Antibody variants against a bacterial carrier domain

The starting antibody Fv covers a mostly helical surface of a bacterial carrier domain-containing protein, where nonpolar side chains lie among polar ones beside an acidic loop. Every structure and outcome here is an in silico prediction from a model, not a measurement.

Target: MEKDKIQACVIQSILSVKKDLSRGDIQLESSFIEDLNFDSMGLVQLAGALEKNFNRSLPISEWVQANQETGLKVSSLITFLKVHNP

Starting design: VH: EVQLVESGGGVVQPGRSLRLSCAASGFTFDDSLSHWVRQAPGKGLEWVAVILQNGSIKYYADSVKGRFTISRDNSKSTLYLQMNNLRAEDTAVYYCARTDGEGRRSSPGSDIYLDYWGQGTLVTVSS VL: QSVLTQPPSVSAAPGQKVTISCSGSSSIIGLFPFSWYQQLPGTAPKLLIYDNNKRPSGIPDRFSGSKSGTSATLGITGLQTGDEADYYCGTFDILKFQVVFGGGTKLTVL

Predicted starting complex, target first:
Amino acid sequence: MEKDKIQACVIQSILSVKKDLSRGDIQLESSFIEDLNFDSMGLVQLAGALEKNFNRSLPISEWVQANQETGLKVSSLITFLKVHNP
Amino acid sequence: EVQLVESGGGVVQPGRSLRLSCAASGFTFDDSLSHWVRQAPGKGLEWVAVILQNGSIKYYADSVKGRFTISRDNSKSTLYLQMNNLRAEDTAVYYCARTDGEGRRSSPGSDIYLDYWGQGTLVTVSS
Amino acid sequence: QSVLTQPPSVSAAPGQKVTISCSGSSSIIGLFPFSWYQQLPGTAPKLLIYDNNKRPSGIPDRFSGSKSGTSATLGITGLQTGDEADYYCGTFDILKFQVVFGGGTKLTVL
Repeated sequence: MEKDKIQACVIQSILSVKKDLSRGDIQLESSFIEDLNFDSMGLVQLAGALEKNFNRSLPISEWVQANQETGLKVSSLITFLKVHNP
Repeated sequence: EVQLVESGGGVVQPGRSLRLSCAASGFTFDDSLSHWVRQAPGKGLEWVAVILQNGSIKYYADSVKGRFTISRDNSKSTLYLQMNNLRAEDTAVYYCARTDGEGRRSSPGSDIYLDYWGQGTLVTVSS
Repeated sequence: QSVLTQPPSVSAAPGQKVTISCSGSSSIIGLFPFSWYQQLPGTAPKLLIYDNNKRPSGIPDRFSGSKSGTSATLGITGLQTGDEADYYCGTFDILKFQVVFGGGTKLTVL
């Protein structure tokens, strides 16, 4: 995945899971749980959508571990995926 | 009435394969997540696998990854578990269970939990 | 080394109350709500509590649940002999993308 396309991929994956959201509802500092109202079902669906778009397994649990104290935010997922993009 | 009915259990030798089925009725199967959960004799519950509504997204417990395949046929309202290369430690009652995913109206606090279970089907792997 | 730790057994007399604890091993486990399942002898599990403290239709209000941090508690009041069962807590583990269960607690009504 080209690094300059990762943000768009993340946003499209969010929109595919949370069909009530619009693009304007998603900010880089949005928390998946607190601001975007993801529950465990939504997070499973998001991980699946991302892996489909990257066409490989993604180490999403490492992202969670690294960011659990600062919150699970859209920006931190994008940064994580840019660093772990083969 | 929501019903889940497992079938296909039996006695098989180690290394062999078995396919379990779970027939669903009384709800819109296509709107639900489907799970397999197993329970070895005298032991607790062990989650095995989940498949999302359209069947494209699947997750497995590490103990079965690479050997078991979960699948669903929404046109038949049926969940499947293909179990290959069976081992003695796979001996258990296998339950299918669902998570209702249809039209989540209260998103906060709506998480994955198993609201309906089948009666189970026994798989025994022994020589 | 279960992710969710439950006492192996509890007991109480008919009419009394009992609590069953469920302790998560890390803060990741406390991210999501707990559920509780009742398994009567020789039967399949049945959902008893979801979203920490909610009862599905048909579950009497003498069953209650709560969460504090990474731990959950099932409360049962007005104990009946028909409450003898195994009780399991469950929650979602995002590190493994799976539901995890506690080891189960056998309730004996003496």

Numbering runs sequentially along each chain, not by an antibody scheme. Each variant is built on and compared with the reference, the best design so far, which is at first the starting design.

Variant 1. What do heavy-chain p.Leu52Arg/p.Ser107Phe and light-chain p.Ser27Arg do? Prediction: The variant scores far below the reference. In the reference, Leu52 in CDR-H2 rests against target Val44 and Gln45, Ser107 in CDR-H3 grazes target Asp39, and Ser27 in CDR-L1 hydrogen-bonds to target Gln68. The variant cannot be placed reliably, so its contacts are unknown. A charged arginine may suit the nonpolar valine poorly, but any of the changes could be responsible.

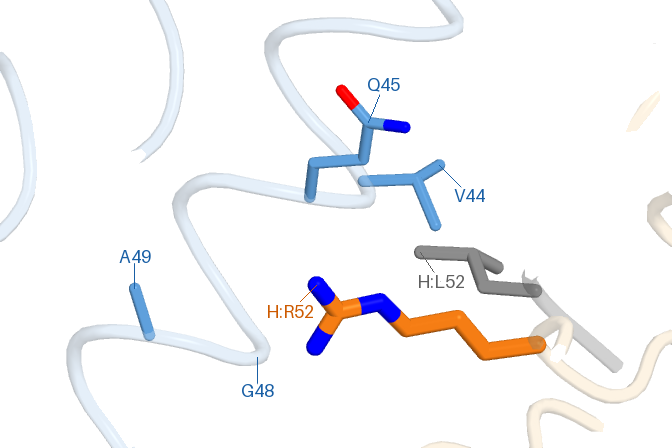
Heavy-chain p.Leu52Arg near target Val44, Gln45 and Gly48, with the old side chain gray, the new one orange and target residues blue. In every panel, a dashed line is a polar contact in that particular model; a bond that most other predictions lack is treated as absent in the text.

Variant 2. How does the design fare with heavy-chain p.Ser110Thr/p.Ile112Phe and light-chain p.Phe97Asp? Prediction: It is a far poorer predicted binder, with no dependable pose. In CDR-H3 of the reference, Ser110 brushes target Asp39, while Ile112 covers target Ser40, Met41 and Val44. Phe97 in CDR-L3 lies against target Val44, Ala47 and Ile60. Burying aspartate in that nonpolar patch would be costly, though the change is not tested alone.

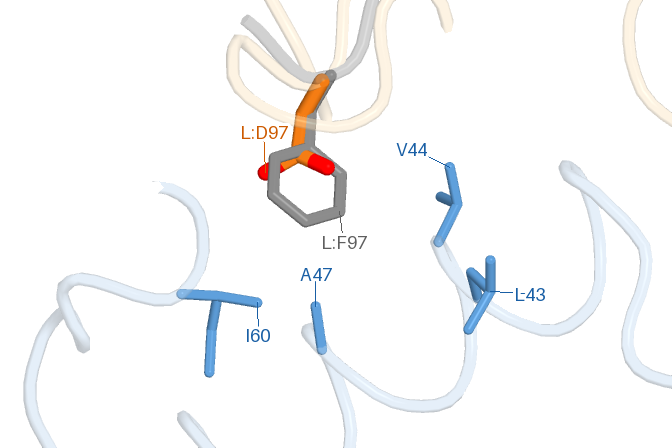
Light-chain p.Phe97Asp, overlaid on the earlier pose, with target Leu43, Val44, Ala47 and Ile60.

Variant 3. What follows from heavy-chain p.Gly109His/p.Ile112Met? Prediction: The pair is predicted to strengthen binding and becomes the reference. In CDR-H3, His109 just reaches target Asp39, where glycine had no lasting contact. Met112 keeps isoleucine's backbone hydrogen bond and contact with target Ser40 but leaves target Met41 and Val44. An unbranched, flexible side chain may help the loop settle, although the contacts do not explain the gain.

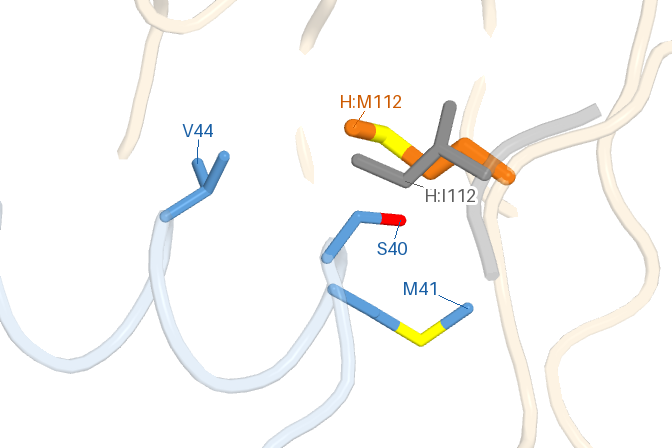
Heavy-chain p.Ile112Met with target Ser40, Met41 and Val44.

Variant 4. What happens with heavy-chain p.Ile57Thr and light-chain p.Phe92Asn? Prediction: The variant is predicted to bind far worse. In the reference, Ile57 in CDR-H2 sits over target Gly48, and Phe92 in CDR-L3 covers target Ser40 and Val44. Both replacements are smaller and more polar, and no trustworthy pose emerges. Losing the aromatic cover over the valine is one plausible cause.

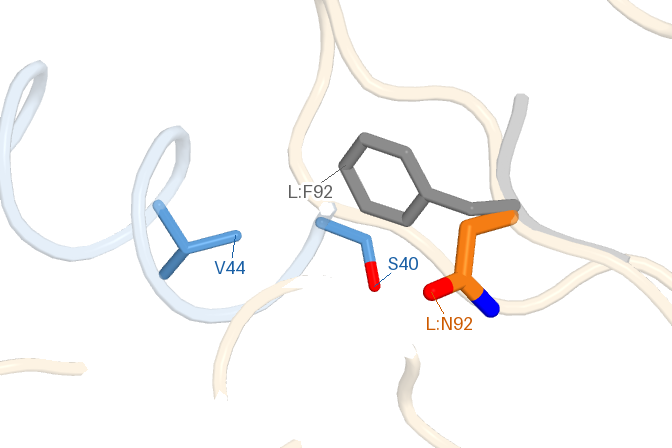
Light-chain p.Phe92Asn, overlaid on the earlier pose, with target Ser40 and Val44.

Variant 5. And light-chain p.Phe92Asn/p.Ile94Met? Prediction: These changes are predicted to be very harmful, and the binder's placement is uncertain. Besides removing the ring over target Ser40 and Val44, they replace the CDR-L3 isoleucine that meets target Leu43 and Val64. Methionine is still nonpolar, so suspicion falls more on Asn92, which this variant shares with the previous one.

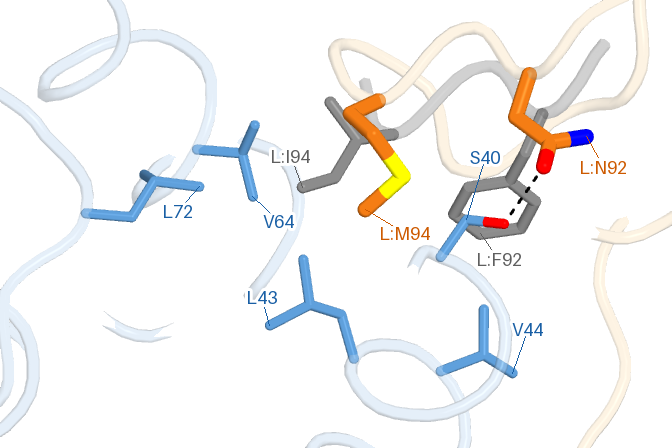
Light-chain p.Phe92Asn/p.Ile94Met with target Ser40, Leu43, Val44, Val64 and Leu72.

Variant 6. What is the effect of heavy-chain p.Leu33Phe/p.Leu52Met? Prediction: The variant is a better predicted binder, and both changes are carried forward. In CDR-H1, Leu33 reached only target Met41, whereas Phe33 also spans target Val44 and Gln45. Met52 keeps target Gln45 but gives up Val44. Heavy-chain Ile57 gains target Val44 and Ala47, heavy-chain Thr99 gains target Met41, and light-chain Phe97 loses target Ala47. The larger ring probably covers this helix more fully, but the credit belongs to the pair.

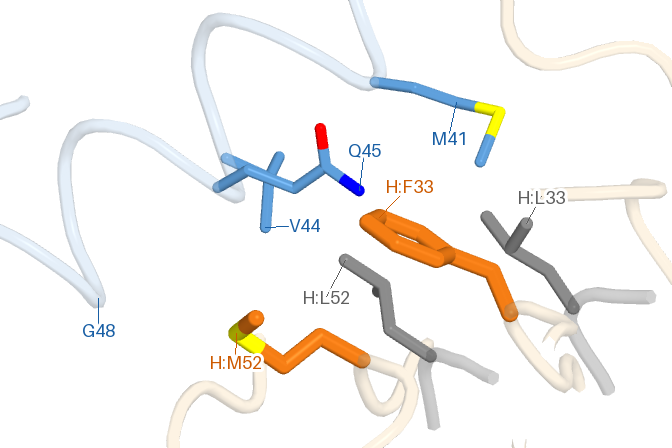
Heavy-chain p.Leu33Phe/p.Leu52Met with target Met41, Val44, Gln45 and Gly48.

Variant 7. Where does light-chain p.Phe32Tyr/p.Leu95Phe leave the design? Prediction: It scores far below the reference. In CDR-L1, Tyr32 keeps phenylalanine's contacts with target Ile33, Asp39, Ser40 and Leu43, and adds a hydrogen bond to the backbone of target Phe38. In CDR-L3, Phe95 still touches target Gln65 and Gln68 but loses the bond from Leu95's backbone to Gln65. The bulkier ring may displace the loop, or the buried hydroxyl may cost more than its bond repays.

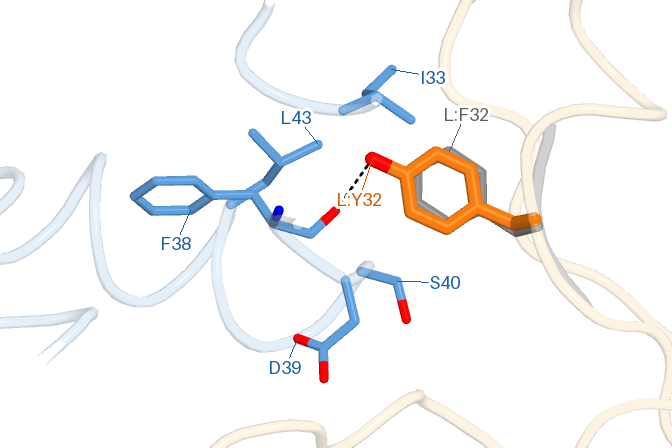
Light-chain p.Phe32Tyr with target Ile33, Phe38, Asp39, Ser40 and Leu43.

Variant 8. What comes of heavy-chain p.Asp111Thr and light-chain p.Leu31Phe? Prediction: Together they are predicted to weaken binding greatly. Asp111 in CDR-H3 lies against target Asp39 and hydrogen-bonds to both the side chain and backbone of target Ser40; threonine keeps only the side-chain bond. Phe31 in CDR-L1 presses on target Ile33, which leucine only skimmed, and light-chain Phe97 regains target Ala47. However, heavy-chain Ile57 loses target Val44 and Ala47, and heavy-chain Met112 loses its packing against target Ser40. The carboxylate may anchor the loop despite its acidic neighbour.

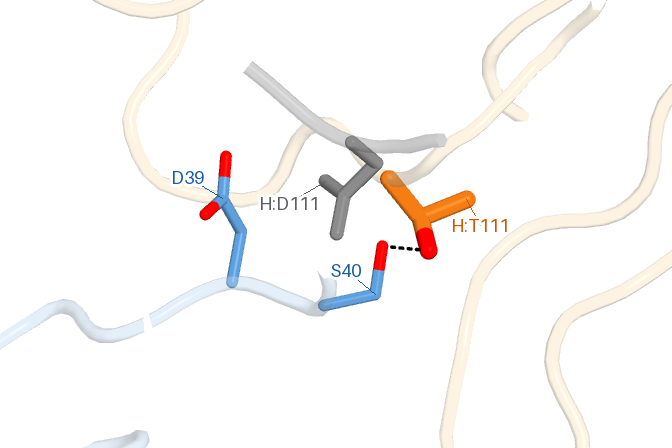
Heavy-chain p.Asp111Thr with target Asp39 and Ser40.

Variant 9. What does light-chain p.Ile94Met/p.Leu95Thr/p.Phe97Asp do? Prediction: It is predicted to bind far worse, and its pose is unresolved. In the reference, Ile94 meets target Leu43, Val64 and Leu72, Leu95 meets target Gln65 and Gln68, and Phe97 meets target Leu43, Val44, Ile60, Ser61 and Val64. Threonine and aspartate make CDR-L3 more polar where it faces a largely hydrophobic surface, a likely mismatch.

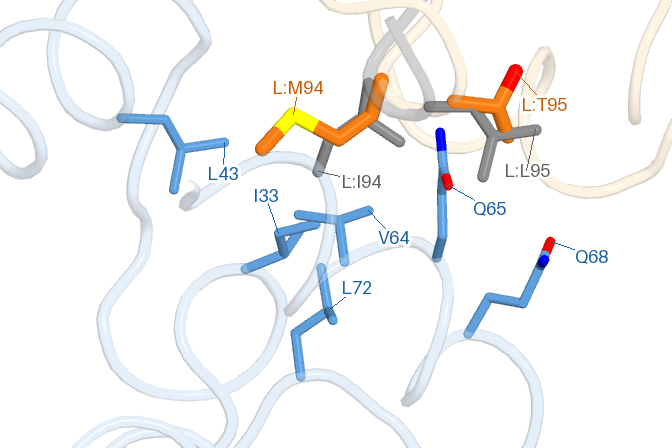
Light-chain p.Ile94Met/p.Leu95Thr, overlaid on the earlier pose, with target Leu43, Val64, Gln65, Gln68 and Leu72.

Variant 10. How about heavy-chain p.Tyr59Ser/p.Asp100Glu/p.Gly101Arg? Prediction: The result is a much poorer predicted binder. Tyr59 in CDR-H2 rests on target Val44, and serine makes no stable contact. In CDR-H3, Asp100 and Gly101 both graze target Met41; Glu100 loses touch while Arg101 settles against it. That added contact probably cannot make up for the missing tyrosine ring.

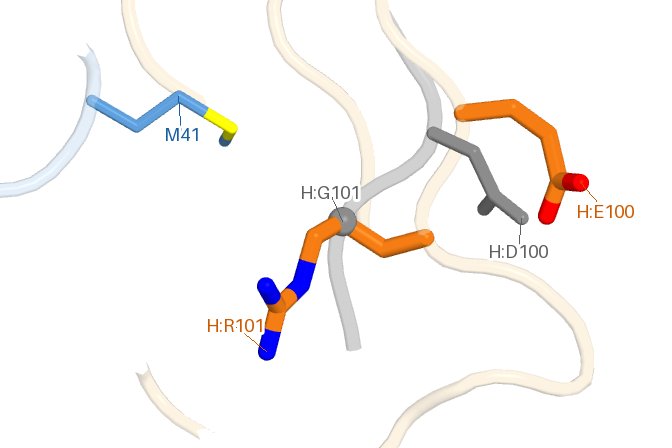
Heavy-chain p.Asp100Glu/p.Gly101Arg with target Met41, the old binder overlaid on the new pose.

Variant 11. What about heavy-chain p.Asp100Leu/p.Gly101Phe? Prediction: The changes are predicted to be harmless, scoring about level with the reference, which stays as it is. Leu100 loses aspartate's faint contact with target Met41, while Phe101 reaches further than glycine, lying against target Met41 and Gln45. Extra contact here brings no evident net benefit.

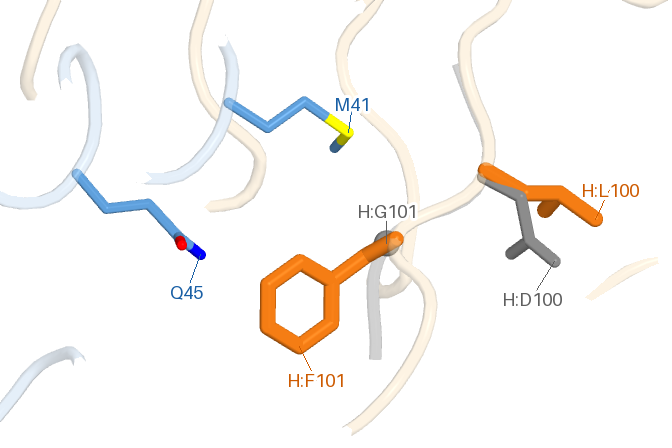
Heavy-chain p.Asp100Leu/p.Gly101Phe with target Met41 and Gln45.

Variant 12. How does heavy-chain p.Tyr59Ile/p.Gly101Asp compare? Prediction: It is predicted to bind worse. Ile59 touches target Val44 as tyrosine did, and Asp101 makes fuller contact with target Met41 than glycine, so the contacts alone do not explain the decline. Isoleucine may be an incomplete substitute for a broad ring, or a charge beside methionine may be unfavorable.

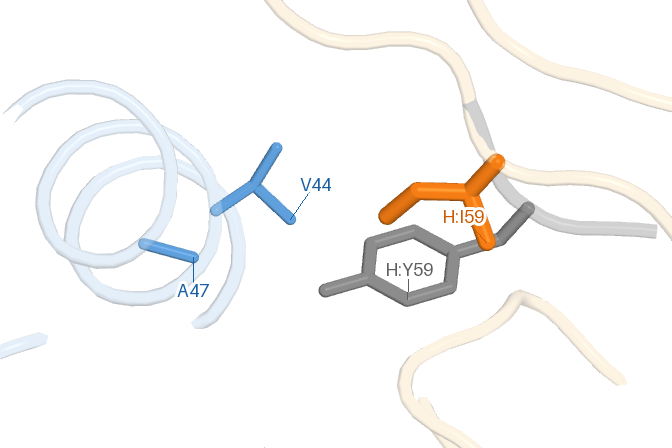
Heavy-chain p.Tyr59Ile with target Val44 and Ala47.

Variant 13. What results from light-chain p.Leu31Asp/p.Phe32Glu? Prediction: The pair is predicted to be very harmful, leaving no credible pose. In the reference, Leu31 skims target Ile33, and Phe32 lies against target Ile33, Asp39, Ser40 and Leu43. The acidic replacements remove nonpolar cover and may also be repelled by target Asp39.

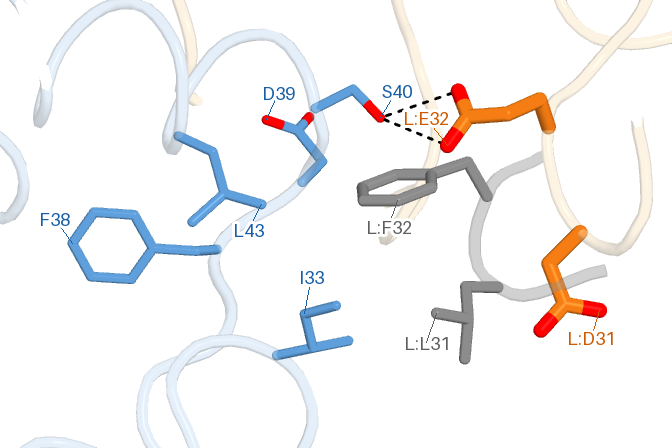
Light-chain p.Leu31Asp/p.Phe32Glu with target Ile33, Phe38, Asp39, Ser40 and Leu43.

Variant 14. What do heavy-chain p.Ile57Thr and light-chain p.Leu31Ala/p.Leu95Phe bring? Prediction: The variant scores far below the reference. Ile57 spans target Val44, Ala47, Gly48 and Glu51, of which threonine keeps only Gly48. Ala31 loses the faint contact with target Ile33. Phe95 stays on target Gln68 but loses both the contact and the backbone hydrogen bond with target Gln65. That bond also disappears in variant 7, suggesting that phenylalanine fits poorly here.

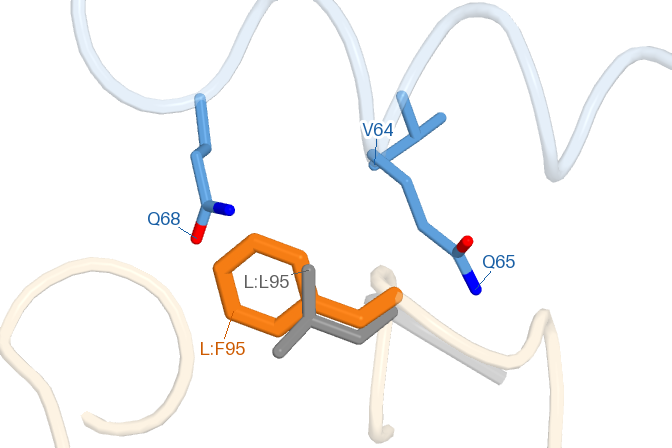
Light-chain p.Leu95Phe with target Val64, Gln65 and Gln68.

Variant 15. What happens with heavy-chain p.Ile57Gly/p.Ser110Gly and light-chain p.Ile94Leu? Prediction: The variant is predicted to bind better and becomes the reference. Gly57 gives up isoleucine's contacts except a light touch on target Gly48. Nearby, heavy-chain Met52 gains target Val44, and heavy-chain Tyr59 gains target Ala47 and a hydrogen bond to the backbone of target Gly48. Gly110 keeps serine's backbone bond to target Asp39 and adds a backbone-to-backbone bond with target Met41. Leu94 keeps target Val64 and Leu72 but leaves Leu43. The glycines may let both loops approach more closely, though no change is isolated.

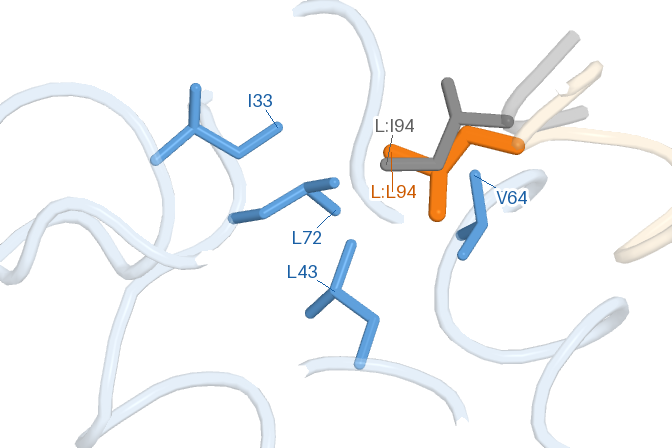
Light-chain p.Ile94Leu with target Ile33, Leu43, Val64 and Leu72.

Variant 16. What is the effect of heavy-chain p.Thr99Tyr/p.Ser107Gln? Prediction: The pair is predicted to weaken binding sharply. Tyr99 touches target Met41 as threonine did, but Gln107 loses serine's contact with target Lys19. Heavy-chain Tyr59 also loses its packing against target Glu51, and the backbone hydrogen bonds from heavy-chain Pro108 to target Gln45 and heavy-chain Gly110 to target Met41 disappear. The larger side chains may push CDR-H3 out of position.

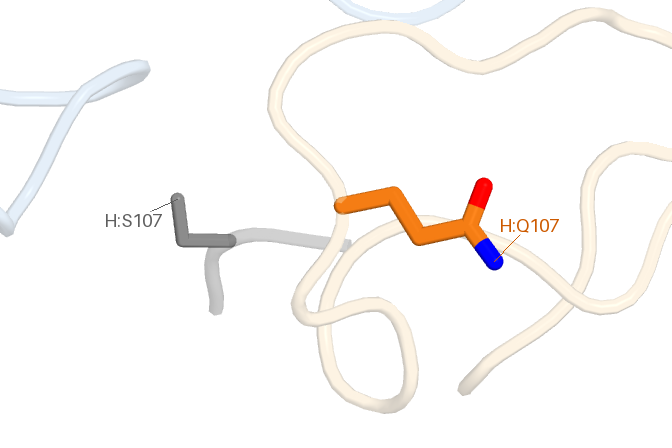
Heavy-chain p.Ser107Gln, with the old binder overlaid on the new pose and no target residue close enough to draw.

The best design overall is variant 15, a far better predicted binder than the start, with a confidently modelled interface. It carries heavy-chain p.Leu33Phe/p.Leu52Met/p.Ile57Gly/p.Gly109His/p.Ser110Gly/p.Ile112Met and light-chain p.Ile94Leu.

Final design: VH: EVQLVESGGGVVQPGRSLRLSCAASGFTFDDSFSHWVRQAPGKGLEWVAVIMQNGSGKYYADSVKGRFTISRDNSKSTLYLQMNNLRAEDTAVYYCARTDGEGRRSSPHGDMYLDYWGQGTLVTVSS VL: QSVLTQPPSVSAAPGQKVTISCSGSSSIIGLFPFSWYQQLPGTAPKLLIYDNNKRPSGIPDRFSGSKSGTSATLGITGLQTGDEADYYCGTFDLLKFQVVFGGGTKLTVL

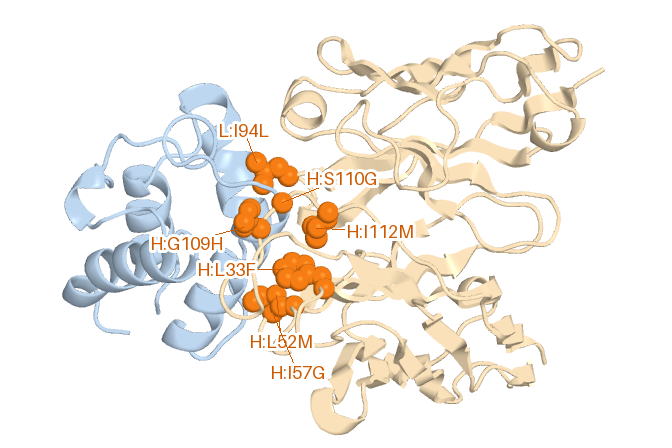
The whole final complex, with the target pale blue, the binder pale orange and side chains that differ from the start as orange spheres.

What does this target want from a binder? The predictions favor aromatic and other nonpolar side chains around target Met41, Leu43, Val44 and Ala47, supplied by heavy-chain Phe33, Met52, Tyr59 and Met112 and light-chain Phe32, Phe92 and Phe97. They favor leucines at light-chain 94 and 95, beside target Val64. They also favor a close-fitting CDR-H3, with heavy-chain Asp111 hydrogen-bonded to target Ser40, Gly110 to target Asp39 and Met41, and the Pro108 backbone to target Gln45. Glycine can serve at heavy-chain 57, where neighbours take over its contacts.

Because every variant combines changes, the cautions are inferences. The predictions disfavor charged or small polar replacements for the interface aromatics, phenylalanine at light-chain 95, and enlarging heavy-chain 99 and 107 together. An added contact or hydrogen bond is no guarantee of better predicted binding, especially when existing ones are lost.